# Reshaping a nanobody against a helix-turn-helix regulator

Our target was a helix-turn-helix transcriptional regulator from Flavobacteriales, possibly just one domain of it: MVDKIDFQKALGRRIKDLRETKNVSQAELAALCNFEKSNMNRIESGKTCPSSYTLYKISTALEVKLSEVTSVIS

Our starting binder was this nanobody, numbered sequentially rather than by an antibody scheme: EVQLVESGGGLVQPGGSLRLSCAASDYTSNIDLMGWYRQAPGKGREFVAAIYTSGSPAYADSVKGRFTISRDNSKNTVYLQMNSLRAEDTAVYYCAARESGGGGFGYWGQGTQVTVSS

Computed backbone of the complex, before any changes:
Amino acid sequence: MVDKIDFQKALGRRIKDLRETKNVSQAELAALCNFEKSNMNRIESGKTCPSSYTLYKISTALEVKLSEVTSVIS
Amino acid sequence: EVQLVESGGGLVQPGGSLRLSCAASDYTSNIDLMGWYRQAPGKGREFVAAIYTSGSPAYADSVKGRFTISRDNSKNTVYLQMNSLRAEDTAVYYCAARESGGGGFGYWGQGTQVTVSS
């Protein structure tokens, strides 16, 4: 079982990687998801654990499957 | 189908100002987010600013403090006030709109040229 903090960091890193692959800025993703940019930064840096609905919005905005966003443990 | 019409582009000196407008000409869709992207020669399209129906704005870091996005909900029109313009702001500026329930922007304008040159 992965520790919660390590899980949050892996998830944030995964989101950042997907966003950058799609050439979407952090500000753009936050705007598409109706998040404050600071909240998006906290998610990507692993400072918070986003809800499943938050992850769904991120996946939709990046045009990827939710499973791709949550694929943080191999 | 929503059609987006931009206006207000042109040639301006460094330090100058321009105001872009974008009107949605067909209201059969429920648009919840409108914004601006720009594309400089030889570069990819870059997010500039967006604004929700609620009036909540978002900006790229490169324009924050210099550009202001606003909207008129009664006309489904957004405006981009561009101040303190610099050569690096030279680009084709595209209006974009998202239908409620969509993930990204599904409607795009044809673009308006902004050139910042002495």

The site centred on the target's helical residues A27, E28, A30, A31 and L32 and the loop after them, including N34 and F35, with a second helix around T60 and A61 nearby. At the start, binder L33 and F105 rested on target L32, while binder R98 hydrogen-bonded to its backbone. In CDR2, A58 touched target A31, and Y52 reached toward target N34. The framework helped too: Y37 and F47 met target E28, and D61 formed a salt bridge with target K37.

Every structure and outcome here was computed by prediction, and none was measured. Each step changed the binder's best sequence so far, which I'll call the parent sequence.

## 1. A58V

What A58V produced was weaker predicted binding. In CDR2, alanine had rested against target A31, and valine touched A27 as well. The added contact leaves the loss unexplained, though a branched side chain may have sat awkwardly against the helix.

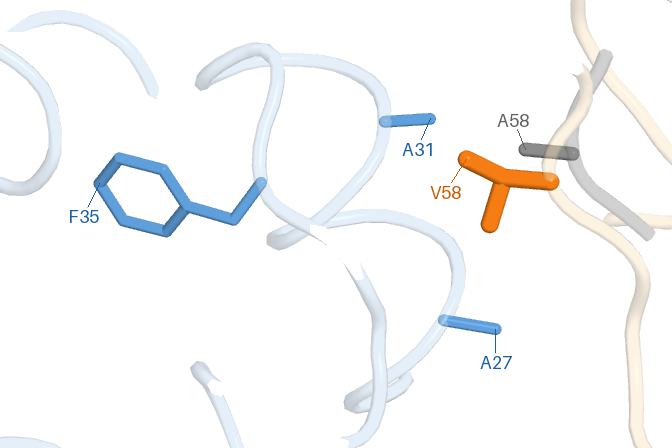
A58V beside target A27, A31 and F35, with the old side chain gray, the new one orange and target residues blue. These views use one predicted model apiece and draw its polar contacts as dashes; the text goes by what most predictions agree on, which may be fewer bonds.

## 2. R98Y

For the R98Y variant, the interface was predicted to bind far worse. This CDR3 arginine had hydrogen-bonded to the backbone of target L32, and with tyrosine no reliable binding arrangement emerged. A stiff ring probably could not stand in for a long, flexible hydrogen-bond donor.

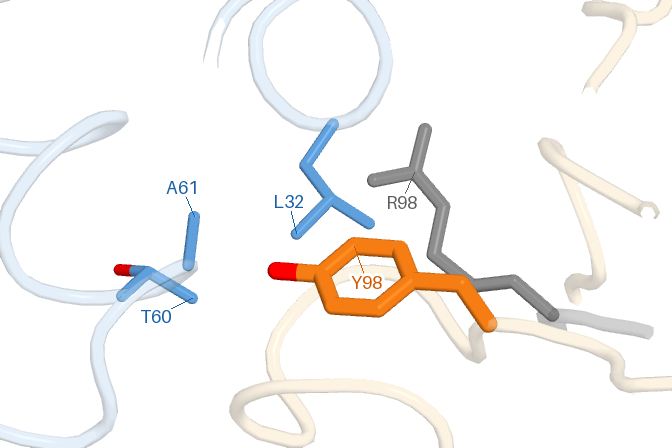
R98Y with target L32, T60 and A61.

## 3. G103E

With G103E, predicted affinity fell far below that of the parent sequence. The CDR3 glycine had only grazed target L32, T60 and A61, and the glutamate variant could not be placed with confidence. Perhaps there was too little room, or the negative charge was unwelcome near target E63.

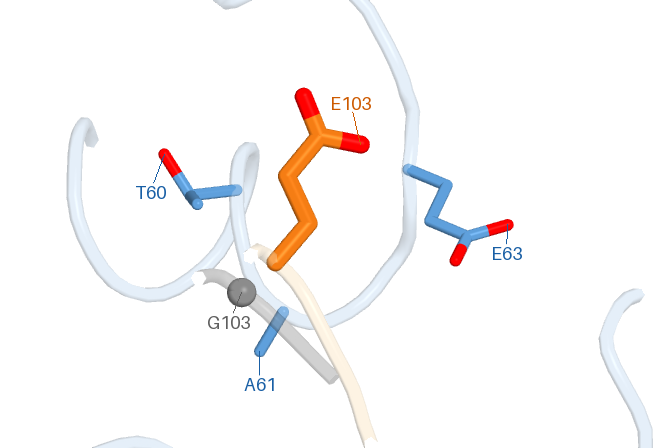
G103E with target T60, A61 and E63.

## 4. Y52F

Y52F gave much weaker predicted binding. Removing just the hydroxyl cost this CDR2 residue its hydrogen bonds to the backbone of target A31, L32 and N34. The ring still lay against N34 and now A31, and binder R98 gained packing on target L32, but binder A58 lost its contact with target A31. I would infer that this end of the helix needed a polar partner.

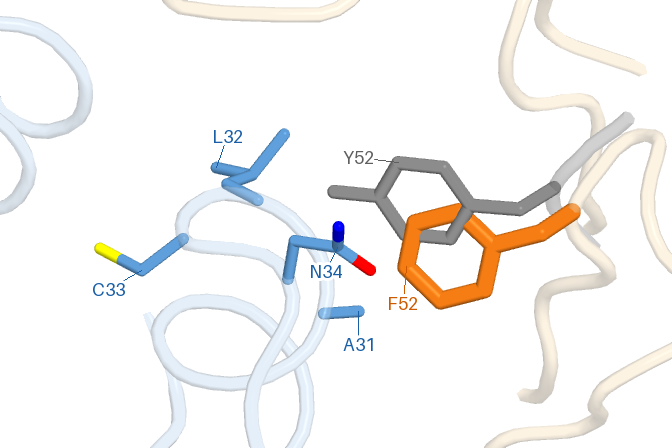
Y52F with target A31, L32, C33 and N34.

## 5. G103H

The G103H variant was predicted to bind worse. Histidine settled against target T60, which glycine had only brushed, yet that contact brought no benefit. Taken with the glutamate result, this suggested that CDR3 relied on glycine's small size or backbone freedom here.

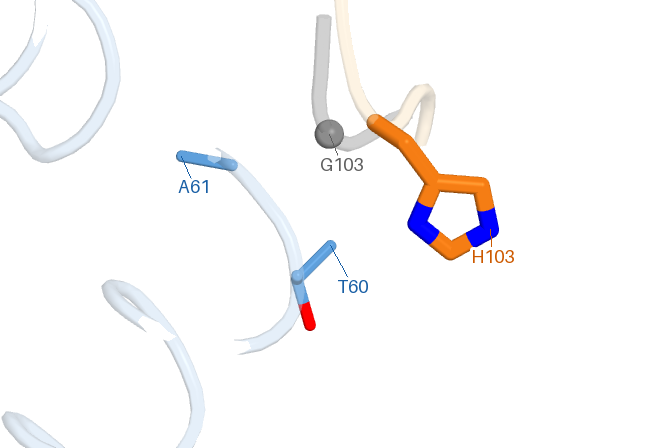
G103H with target T60 and A61.

## 6. R98I

Predicted affinity dropped sharply with R98I. Isoleucine's side chain cannot make arginine's hydrogen bond to the backbone of target L32, and again no dependable complex emerged. Both replacements pointed to that bond as a likely anchor.

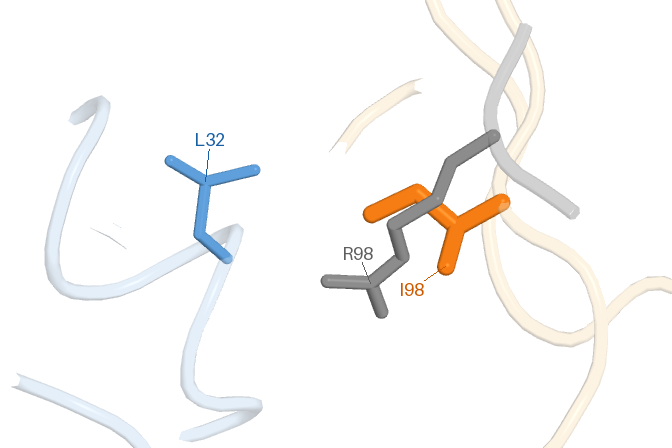
R98I with target L32.

## 7. Y52T

What Y52T produced was weaker modelled binding. Threonine has a hydroxyl, but it scarcely reached target N34 and made none of tyrosine's backbone hydrogen bonds. The position seemed to need reach as well as polarity. The contacts did not explain why threonine cost less than phenylalanine.

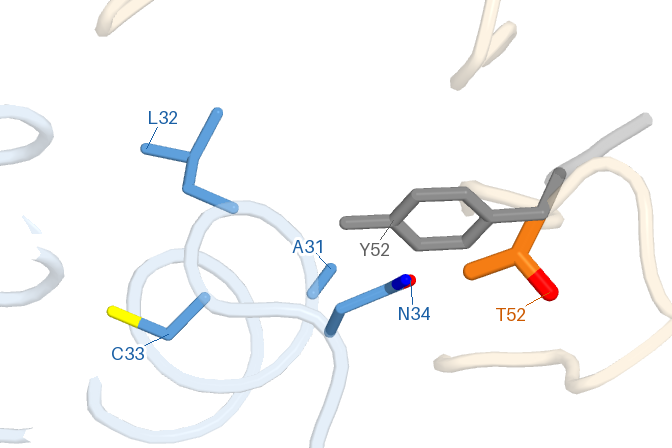
Y52T with target A31, L32, C33 and N34.

## 8. A58Y

For the A58Y variant, the interface was predicted to bind better. Where alanine had touched only target A31, tyrosine spread across A30, A31, N34 and F35 and hydrogen-bonded to N34. A flat ring with a polar tip plausibly suited this junction of small helical residues and polar loop. This became the parent sequence.

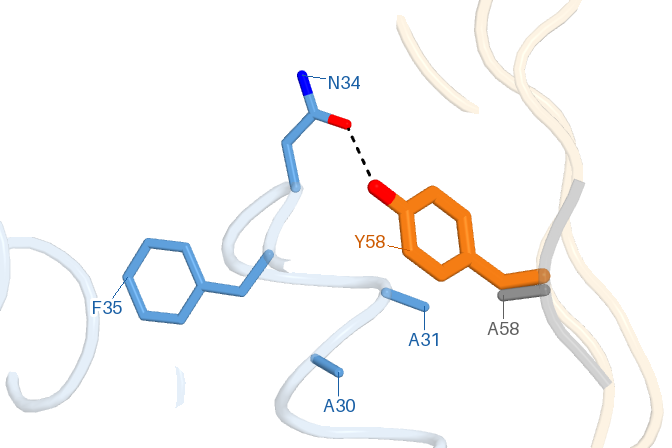
A58Y with target A30, A31, N34 and F35.

## 9. Y58L

With Y58L, predicted affinity fell far below that of the new parent sequence. In place of tyrosine's broad contact and hydrogen bond to target N34, we had no trustworthy arrangement at all. As with valine, hydrophobic bulk alone seemed a poor match, so tyrosine stayed.

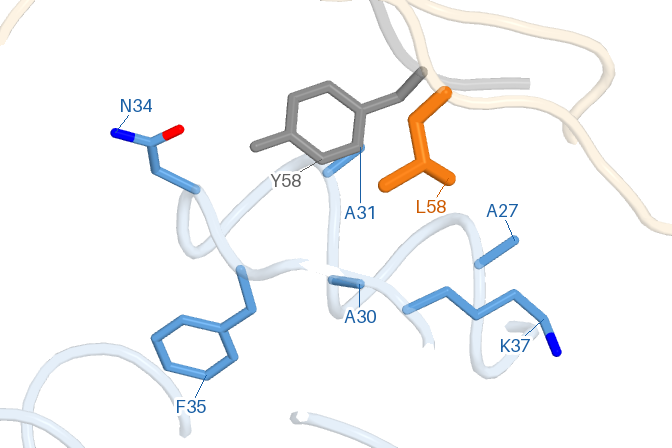
Y58L with target A27, A30, A31, N34, F35 and K37.

## 10. G104R

G104R gave tighter predicted binding. This CDR3 glycine had hardly touched target L32. Arginine reached the end of the second helix, hydrogen-bonding to the backbone of target A61 and L62, and it lay against E63 and formed a salt bridge with it. Exposed carbonyls beside an acidic residue are natural partners for arginine, which probably explained the gain. The parent sequence now carried A58Y/G104R.

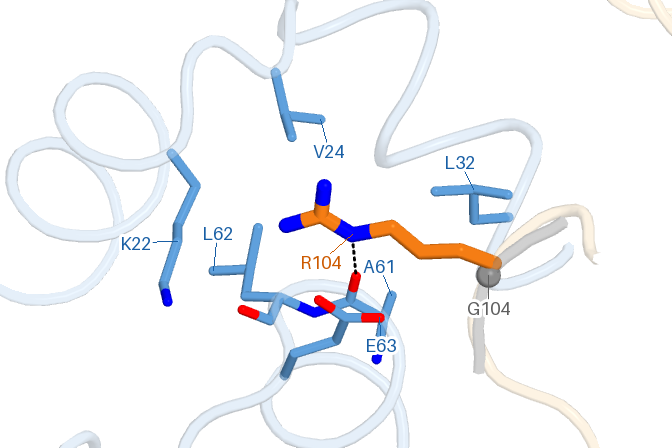
G104R with target K22, V24, L32, A61, L62 and E63.

## 11. L33M/Y59G/R98Y/F105P

For the L33M/Y59G/R98Y/F105P variant, the interface was predicted to bind far worse, and no convincing complex formed. Binder L33 in CDR1, along with R98 and F105 in CDR3, had all engaged target L32, while Y59 in CDR2 had only skimmed target A27. R98Y had already been damaging alone and may have sufficed here, so we could not judge the other changes individually.

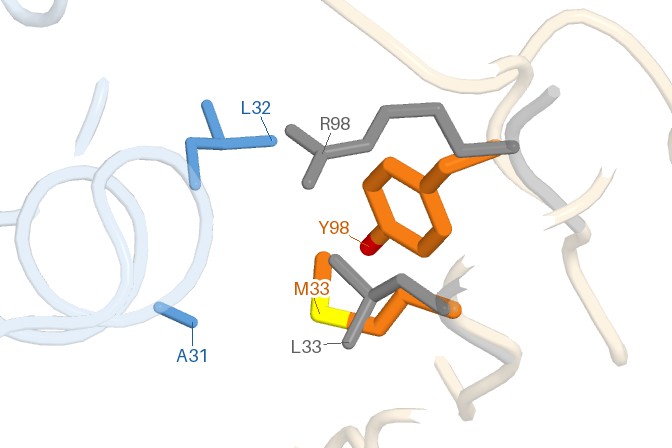
L33M and R98Y with target A31 and L32.

## 12. S100R

With S100R, predicted affinity stayed about level with the parent sequence. Neither serine nor arginine kept a steady contact with the target from this CDR3 position. Positive charge apparently did little without a partner in reach, and serine stayed.

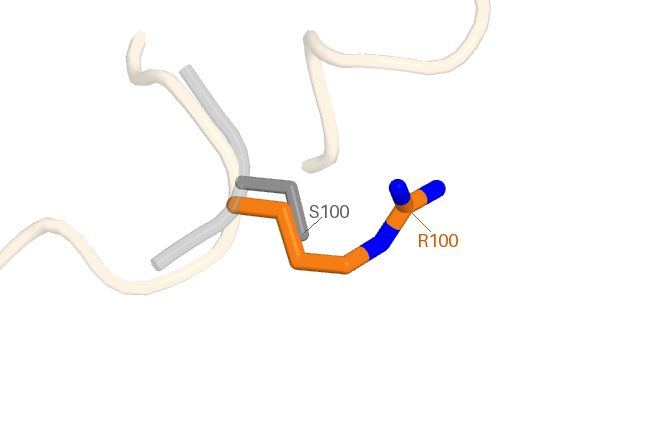
S100R, with no target residue close enough to be drawn.

## 13. Y58D

What Y58D produced was weaker predicted binding. In this parent sequence, tyrosine hydrogen-bonded to both target N34 and the backbone of F35. Aspartate lost those bonds and touched only target A31, while binder R104 lost its bond to the backbone of target L62. A short carboxylate probably offered neither the coverage nor the hydrogen-bond donor that suited this spot.

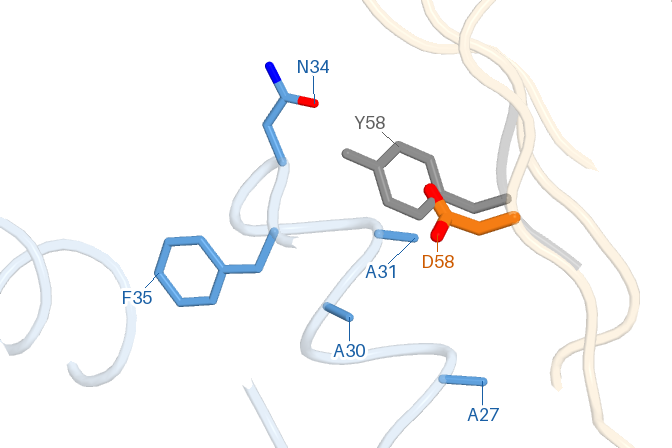
Y58D with target A27, A30, A31, N34 and F35.

## 14. Y52H/S56L/Y58N/Y59M

For the Y52H/S56L/Y58N/Y59M variant, the interface was predicted to bind better. All these changes lay in CDR2. H52 gave up tyrosine's backbone bonds but stayed against target N34 and hydrogen-bonded to it. L56 covered target N34 and F35, where serine had only grazed N34. N58 kept contact with target A30 and A31 and the bond to the F35 backbone, while giving up tyrosine's other contacts. M59, like the tyrosine before it, scarcely met target A27.

Elsewhere, binder L33 gained packing on target A31 and binder R98 on target L32, although binder R104 lost its bond to the target L62 backbone. Leucine may have taken over the surface that Y58 vacated, but no single change could be given the credit. They all entered the parent sequence together.

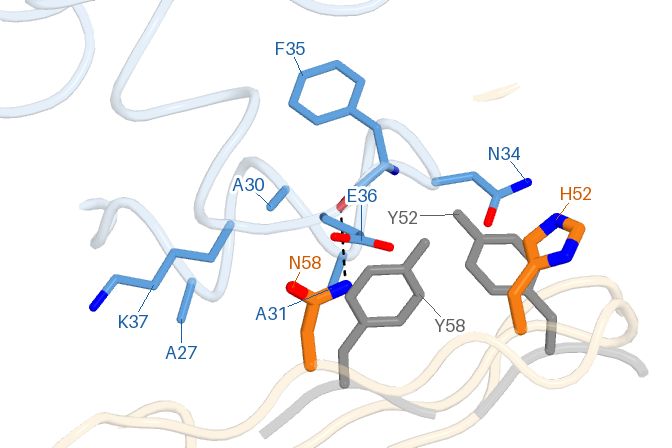
Y58N and Y52H with target A27, A30, A31, N34, F35, E36 and K37.

## 15. N58W

Predicted affinity declined with N58W. Tryptophan kept asparagine's contacts, including the bond to the backbone of target F35, and added packing on N34 and F35. However, binder L33 and F47 lost contact with target A31, and binder L56 with target N34. The large ring seemed to gain its surface at its neighbours' expense.

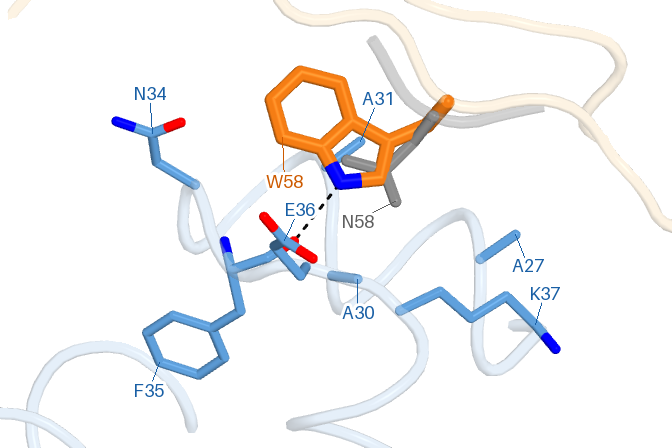
N58W with target A27, A30, A31, N34, F35, E36 and K37.

## 16. A50M

A50M gave weaker predicted binding. This CDR2 alanine had only brushed target A31, whereas methionine pressed against A31 and L32. Meanwhile binder L33 lost its packing on target A31, and binder R98 its packing on target L32. Methionine probably intruded on space that was already well used, and alanine stayed.

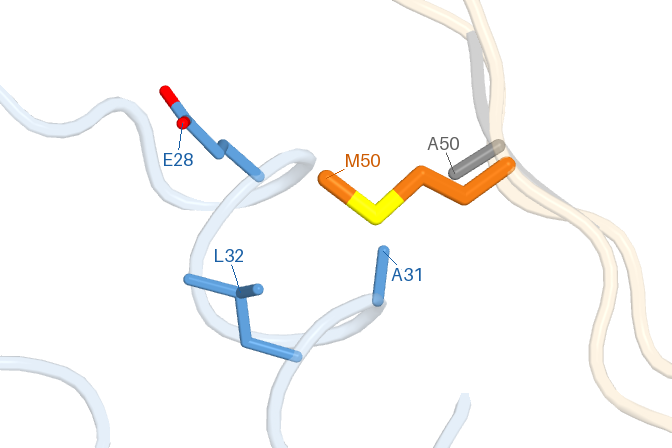
A50M with target E28, A31 and L32.

## What the predictions favored

The best design came from step 14 and carried Y52H/S56L/A58N/Y59M/G104R relative to the start. It had a confidently modelled interface and was predicted to bind far better than the starting nanobody.

Its sequence was: EVQLVESGGGLVQPGGSLRLSCAASDYTSNIDLMGWYRQAPGKGREFVAAIHTSGLPNMADSVKGRFTISRDNSKNTVYLQMNSLRAEDTAVYYCAARESGGGRFGYWGQGTQVTVSS

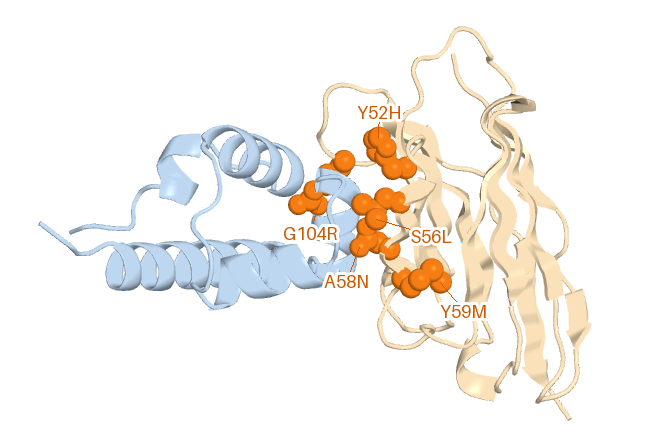
The final complex, with the target pale blue, the binder pale orange and side chains that differ from the start as orange spheres.

So what did this target want from a binder? The predictions favored close packing around target A31 and L32, supplied by binder L33, F47 and F105, with polar partners at the helix ends. They favored arginine at binder 98, for the target L32 backbone, and at 104, for the target A61 backbone and E63. The framework contacts from Y37 to target E28 and from D61 to target K37 persisted, though neither was tested.

At the target's N34 and F35 loop, the predictions favored side chains able to reach it and donate hydrogen bonds: tyrosine at binder 52 and 58, or, as a package, histidine and asparagine there with leucine at 56 and methionine at 59. They argued against replacing R98 or G103, enlarging A50 to methionine, putting phenylalanine or threonine at 52, and putting branched hydrophobic residues, aspartate or tryptophan at 58. Extra contact was not enough for a predicted gain, particularly when neighbouring residues lost theirs.